Biochemist: The target is a DUF1492 domain-containing protein from Catenibacterium mitsuokai, possibly just one domain: MSRVKEQLENYRFLKERVEYLENRLVNVKAISYSSYGSTGIPKTKQDLILEKDELIKEMDETRRLVYSIKDTKLRCILCYRYLDGMTIEQVADEMNYSAHHVWKMLRDALSELENAHKCT

The starting antibody Fv, numbered sequentially along each chain, is: VH: EVQLVESGAEVKKPGASVKVSCKASGYNLTKALITWVRQAPGQGLEWMGWINLSTGRTNYAQRLQGRVTMTTDTSTSTAYMELRSLRSDDTAVYYCARNVPVSAIGFTDALDPWGQGTLVTVSS VL: DIQMTQSPSSLSASVGDRVTITCRASQSIDIPLNWYQQKPGKAPKLLISAASSLQSGVPSRFSGSGSGTDFTLTISSLQPDDFATYYCQQSLNSPWTFGQGTKLEIK

The predicted pose of the binder on its target:
Amino acid sequence: MSRVKEQLENYRFLKERVEYLENRLVNVKAISYSSYGSTGIPKTKQDLILEKDELIKEMDETRRLVYSIKDTKLRCILCYRYLDGMTIEQVADEMNYSAHHVWKMLRDALSELENAHKCT
Amino acid sequence: EVQLVESGAEVKKPGASVKVSCKASGYNLTKALITWVRQAPGQGLEWMGWINLSTGRTNYAQRLQGRVTMTTDTSTSTAYMELRSLRSDDTAVYYCARNVPVSAIGFTDALDPWGQGTLVTVSS
Amino acid sequence: DIQMTQSPSSLSASVGDRVTITCRASQSIDIPLNWYQQKPGKAPKLLISAASSLQSGVPSRFSGSGSGTDFTLTISSLQPDDFATYYCQQSLNSPWTFGQGTKLEIK
């Protein structure tokens, strides 16, 4: 699987993990007594912040990849599908296209992304 | 964790209407696509249609067109399916299910989770 | 509309057997093909998506393969918990049509 496809595949999991970490950080009681840090004891507040920041950087890389598409319609369809996590029918409804047309556009958009980033 | 909880079983006479509810538990459905599927006793699964909760738009199975209405109440995170002019062959378990992307790369969506089902019995 | 035809309609098998269920689409659908398991009195449960992707928590004895028009669900070593009805379903186009189901019974 190409690096492009892997980045797109992972985005929603990164988003879910970040949301989980943000909830954990709001609930400081759940992490405040685990300050030992080196023996398999639950992560400190600082460790959770560092993990969140690294995941956000990874999400930013994926957003930049999607934003690199010049065609506005292909860029929008990638955003709806991979960044917003919409189903094909939802994307079709948002853009006033048939589901089949959305499917073809997604295939074209992925092909364009892969071709643009193959030489790395 | 998302759960879909449907309204209780109903017994109806031919010609009546039924309205089944599907409430999301522990999650907001404001941007969900909800599909309704029914299953007659001892039979397979029949796609009825979907409603896009963010836009209110619907897509119904052709054979149900004119008899079915799907609606939403976003304030309670509840989807509704109403079937009118009931006939005995509308006796079935009615499921709601959430449409989700199941692969971020692929174009594949699926139904997950499903509600527990609502038995609607139509008898004269 | 895309019609989905499953084979066989019912199947008797023993614990430990290798079981294969097939699904044929009336026109090519590439890979948007899902498999669901349904036990009596329960809602269907998603097992496999995109022809071959195993859902979280589904035992590794389940596998799926195929693309285009011909698809297969395989259980490598049947367990007592696997007795159920299995449905394939295409999600390429509305209406999202299901196969008629395959009832798997213990012998």

Where does it sit?

Structural biologist: On a mostly helical surface. VH CDR-H3 reaches target E9, R81, the G85–T87 loop and a patch around W103. CDR-H1 and CDR-H2 meet target E89, Q90 and D93, while VL touches E89, W103 and R107. All structures and binding changes here are computed, not measured in the lab.

Biochemist: Is this binder improved by VH T55S?

Structural biologist: It appears not; predicted binding hardly changes. Both hydroxyls hydrogen-bond to target D93 from CDR-H2, suggesting the methyl matters little, though VH T108 loses its backbone bond to target R81. We keep threonine.

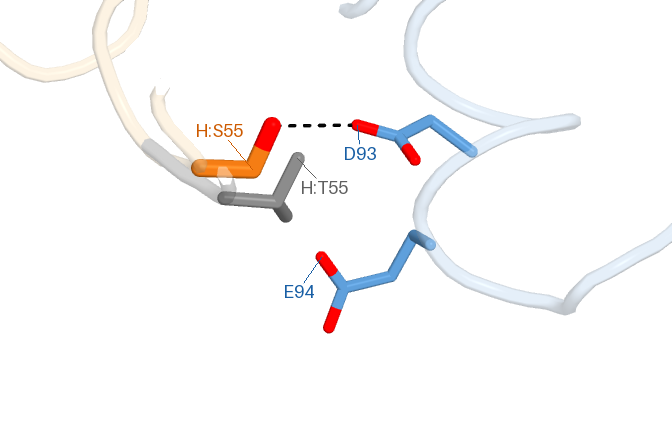
VH T55S near target D93 and E94, with the old side chain gray, the new one orange and target residues blue. The close-ups each come from a single predicted structure, whose polar contacts are dashed; some don't hold up in repeat predictions, and the text doesn't count them.

Biochemist: What's your verdict on VH V100F with VL W96Y: help, hindrance or neither?

Structural biologist: A predicted help, so this becomes the working design. In CDR-H3, valine only grazes target T87, whereas phenylalanine lies against R12, plausibly because aromatic rings suit arginine's flat, charged end. In CDR-L3, tryptophan skims target E89, while tyrosine packs against it and adds a hydrogen bond. VH P101 loses contact with target R81. Either swap could be responsible for the gain.

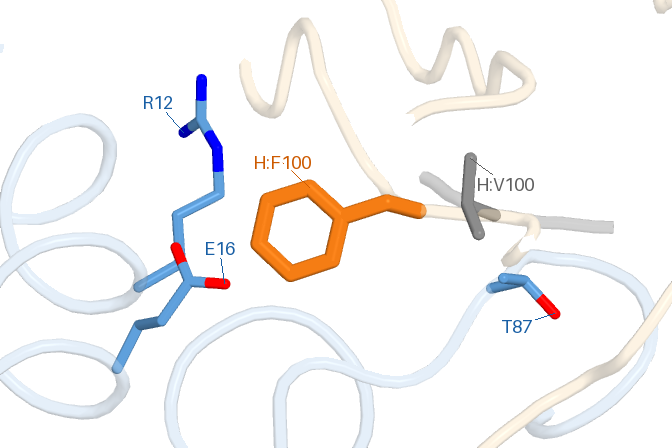
VH V100F beside target R12, E16 and T87.

Biochemist: Is VH D109G with VL D30V predicted to strengthen or weaken binding?

Structural biologist: To weaken it greatly, leaving no reliable placement. VH D109 in CDR-H3 forms a salt bridge with target R81, touches T87 and hydrogen-bonds to the I88 backbone; glycine has no side chain for that. VL D30 in CDR-L1 now only brushes target W103. I suspect D109G, but the pair doesn't isolate it.

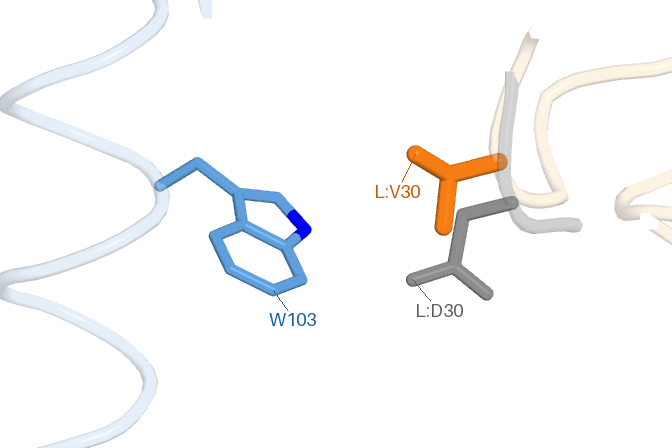
VL D30V near target W103, with the variant laid onto the earlier pose.

Biochemist: Is VH F107I a stronger or weaker binder than the working design?

Structural biologist: Stronger, by prediction, and we carry it forward. This CDR-H3 isoleucine keeps phenylalanine's contacts with target W103, L106, R107 and L110, and gains a backbone hydrogen bond to W103. Perhaps the smaller hydrophobic side chain lets the loop settle closer.

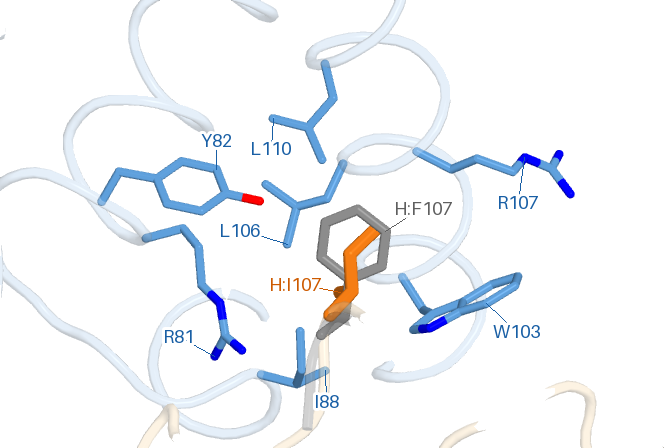
VH F107I among target I88, W103, L106, R107 and L110.

Biochemist: Would VH N28A with VH P101H bind less well?

Structural biologist: Yes, far less well in the prediction, with no trustworthy pose. N28 in CDR-H1 has no lasting target contact. P101 in CDR-H3 rests against target G85 and bonds through its backbone to R12. Histidine might crowd that spot or loosen the loop, though N28A could contribute too.

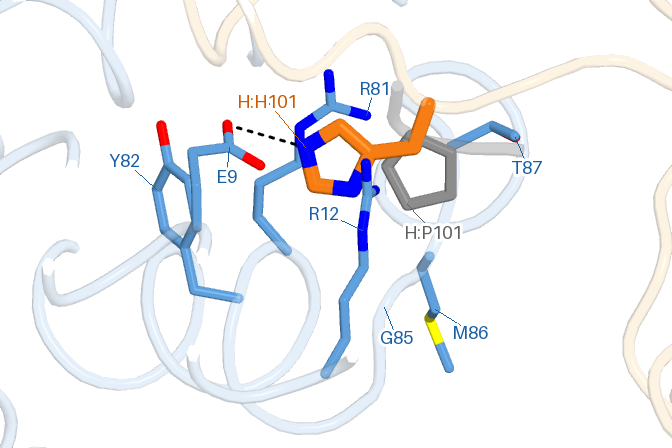
VH P101H near target R12, R81 and G85.

Biochemist: Classify binding with VH R98K: increased, decreased or unchanged?

Structural biologist: Predicted to decrease. Neither residue steadily touches the target from this position at the base of CDR-H3, so direct contacts don't explain it. VH A104 does lose its packing against target E9 and Y82, hinting that arginine supports the loop's shape.

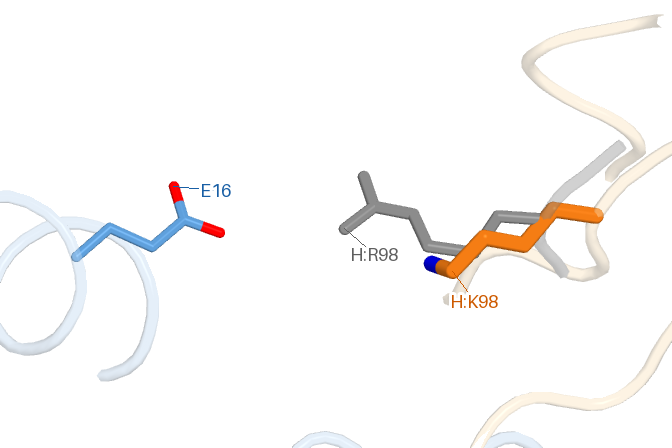
VH R98K with target E16.

Biochemist: Do VH R57K and VH A104G together improve the binder?

Structural biologist: The prediction suggests so, and both join the working design. In CDR-H2, lysine stays against target D93 but lacks arginine's salt bridge. In CDR-H3, alanine's packing against target E9 and Y82 and its backbone bond to Y82 give way to a glycine backbone bond to K5. VH N99 and P101 gain contact with target T87, and P101 regains R81. Glycine's flexibility may let the loop reseat, but I can't separate the swaps.

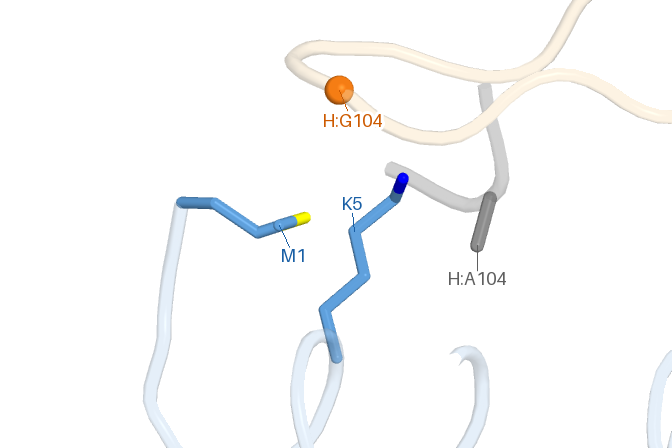
VH A104G near target M1 and K5, with the old binder laid onto the new pose.

Biochemist: And VH I105Q: help, hindrance or neither?

Structural biologist: Neither, really, as modelled. This CDR-H3 isoleucine only brushes target K5, and glutamine only brushes M1 and K5. Such glancing contact probably leaves little preference between greasy and polar. Isoleucine stays.

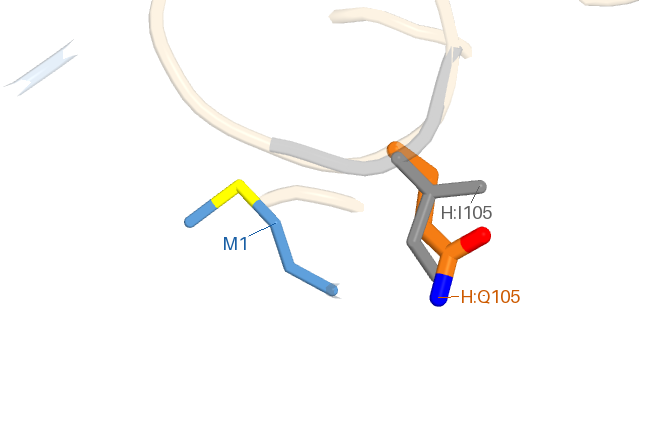
VH I105Q beside target M1.

Biochemist: Is VL Y96R expected to strengthen or weaken binding?

Structural biologist: To weaken it sharply, with no dependable docking. Tyrosine both packs against target E89 and hydrogen-bonds to it. Arginine offers a complementary charge, but since tryptophan is also tolerated, I infer that this position needs an aromatic ring's shape.

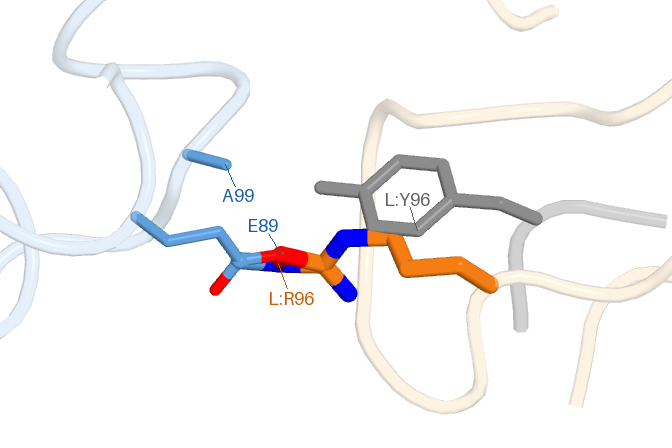
VL Y96R near target E89 and A99.

Biochemist: Is VH L33V stronger or weaker than the working design?

Structural biologist: Much weaker, by prediction; the complex has no convincing arrangement. Leucine in CDR-H1 nestles against target E89 and Q90. Valine is also hydrophobic, but it is shorter and branches nearer the backbone, so it may not fill that space.

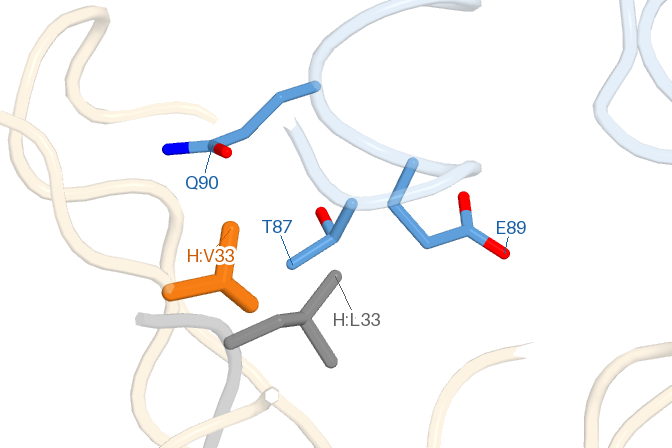
VH L33V beside target T87, E89 and Q90.

Biochemist: Would VH V102Y bind less well?

Structural biologist: Yes, predicted binding falls steeply, and the pose becomes uncertain. Valine in CDR-H3 only skims target E9 and R81, so lost contacts explain little. Tyrosine may simply be too bulky there.

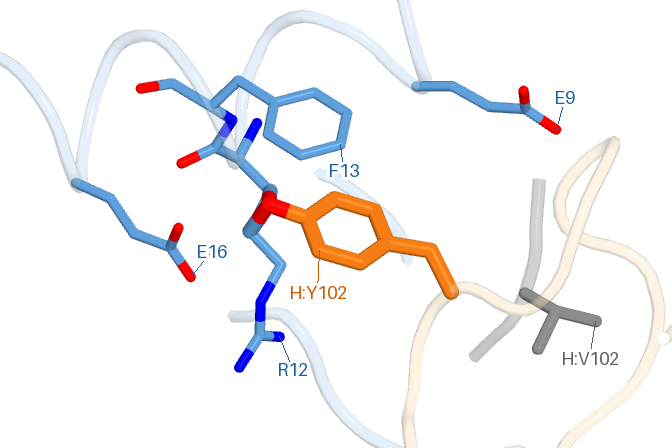
VH V102Y among target E9, R12, F13 and E16.

Biochemist: How would you classify binding with VH P101T plus VH I105P?

Structural biologist: Greatly decreased in the prediction. Threonine gives up proline's backbone bond to target R12 and its T87 contact, instead packing against and hydrogen-bonding to R81 and I88. Proline at 105 turns a light touch on target K5 into a backbone bond. VH W50 and D109 gain bonds to target E89, and VH K57 a salt bridge to D93. However, VH N99, F100 and T108 lose their respective holds on target T87, R12 and R81. Shifting a proline may distort CDR-H3 more than new bonds can repay, though neither swap is isolated.

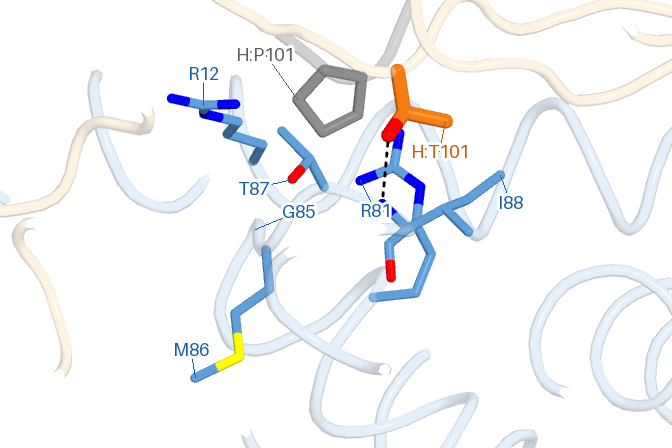
VH P101T near target R12, R81, T87 and I88.

Biochemist: Is the binder improved by VH D109Y?

Structural biologist: It appears not; predicted binding is far worse, with no credible placement. Bulky, neutral tyrosine cannot reproduce aspartate's salt bridge to target R81 and is unlikely to fit against T87 and the I88 backbone. Together with the earlier glycine variant, this suggests a need for a short, acidic side chain.

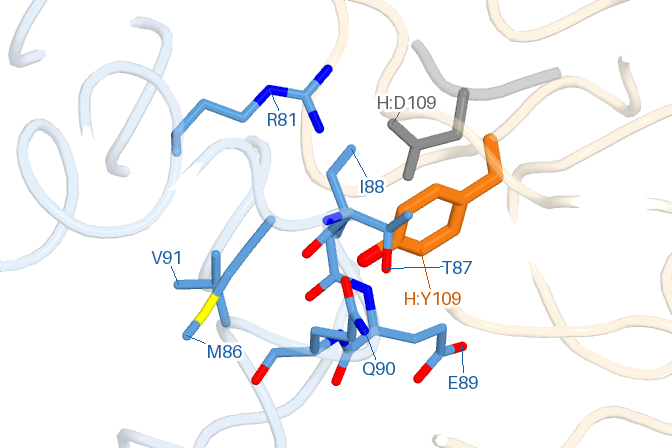
VH D109Y near target R81, T87 and I88, with the variant laid onto the earlier pose.

Biochemist: Your verdict on VH F100N with VH I107F?

Structural biologist: A large predicted hindrance. Asparagine only grazes target R12 and T87, where the ring sat against R12. Phenylalanine at 107 keeps the hydrophobic patch but loses isoleucine's contact with target I88 and its backbone bond to W103. That agrees with the earlier preference for isoleucine, though both swaps may cost something.

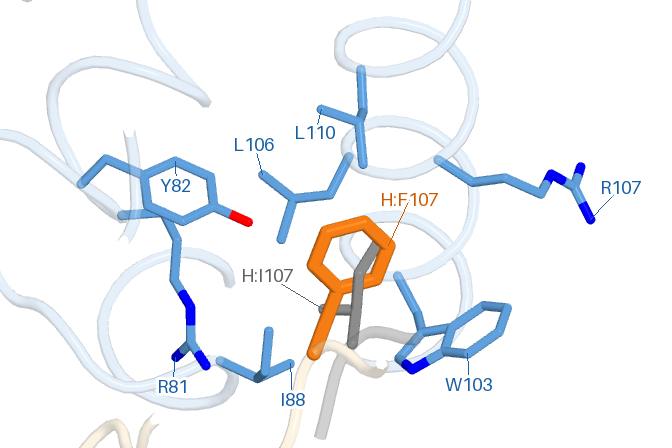
VH I107F among target I88, W103, L106, R107 and L110.

Biochemist: Which design is best overall?

Structural biologist: The one carrying VH R57K, V100F, A104G and F107I with VL W96Y. It is predicted to bind far better than the start, with moderate confidence in the interface. Its sequence is: VH: EVQLVESGAEVKKPGASVKVSCKASGYNLTKALITWVRQAPGQGLEWMGWINLSTGKTNYAQRLQGRVTMTTDTSTSTAYMELRSLRSDDTAVYYCARNFPVSGIGITDALDPWGQGTLVTVSS VL: DIQMTQSPSSLSASVGDRVTITCRASQSIDIPLNWYQQKPGKAPKLLISAASSLQSGVPSRFSGSGSGTDFTLTISSLQPDDFATYYCQQSLNSPYTFGQGTKLEIK

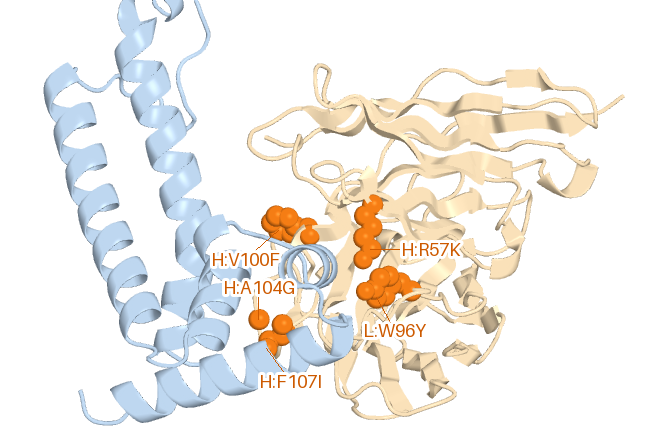
The final complex, with the target pale blue, the binder pale orange and side chains differing from the start as orange spheres.

Biochemist: So what does this target want?

Structural biologist: The predictions favor aspartate at VH 109 for target R81 and the I88 backbone, and isoleucine at VH 107 for the patch around W103. Around target E89, they favor leucine at VH 33 and an aromatic, probably tyrosine, at VL 96, with a hydroxyl at VH 55 facing D93. Paired swaps more tentatively support phenylalanine and proline at VH 100 and 101 against target R12, and lysine at VH 57 with glycine at VH 104.

They argue against bulk at VH 102, shortening VH L33, arginine at VL 96, replacing VH D109 and moving the CDR-H3 proline. Even VH R98, with no steady target contact, seems best left alone.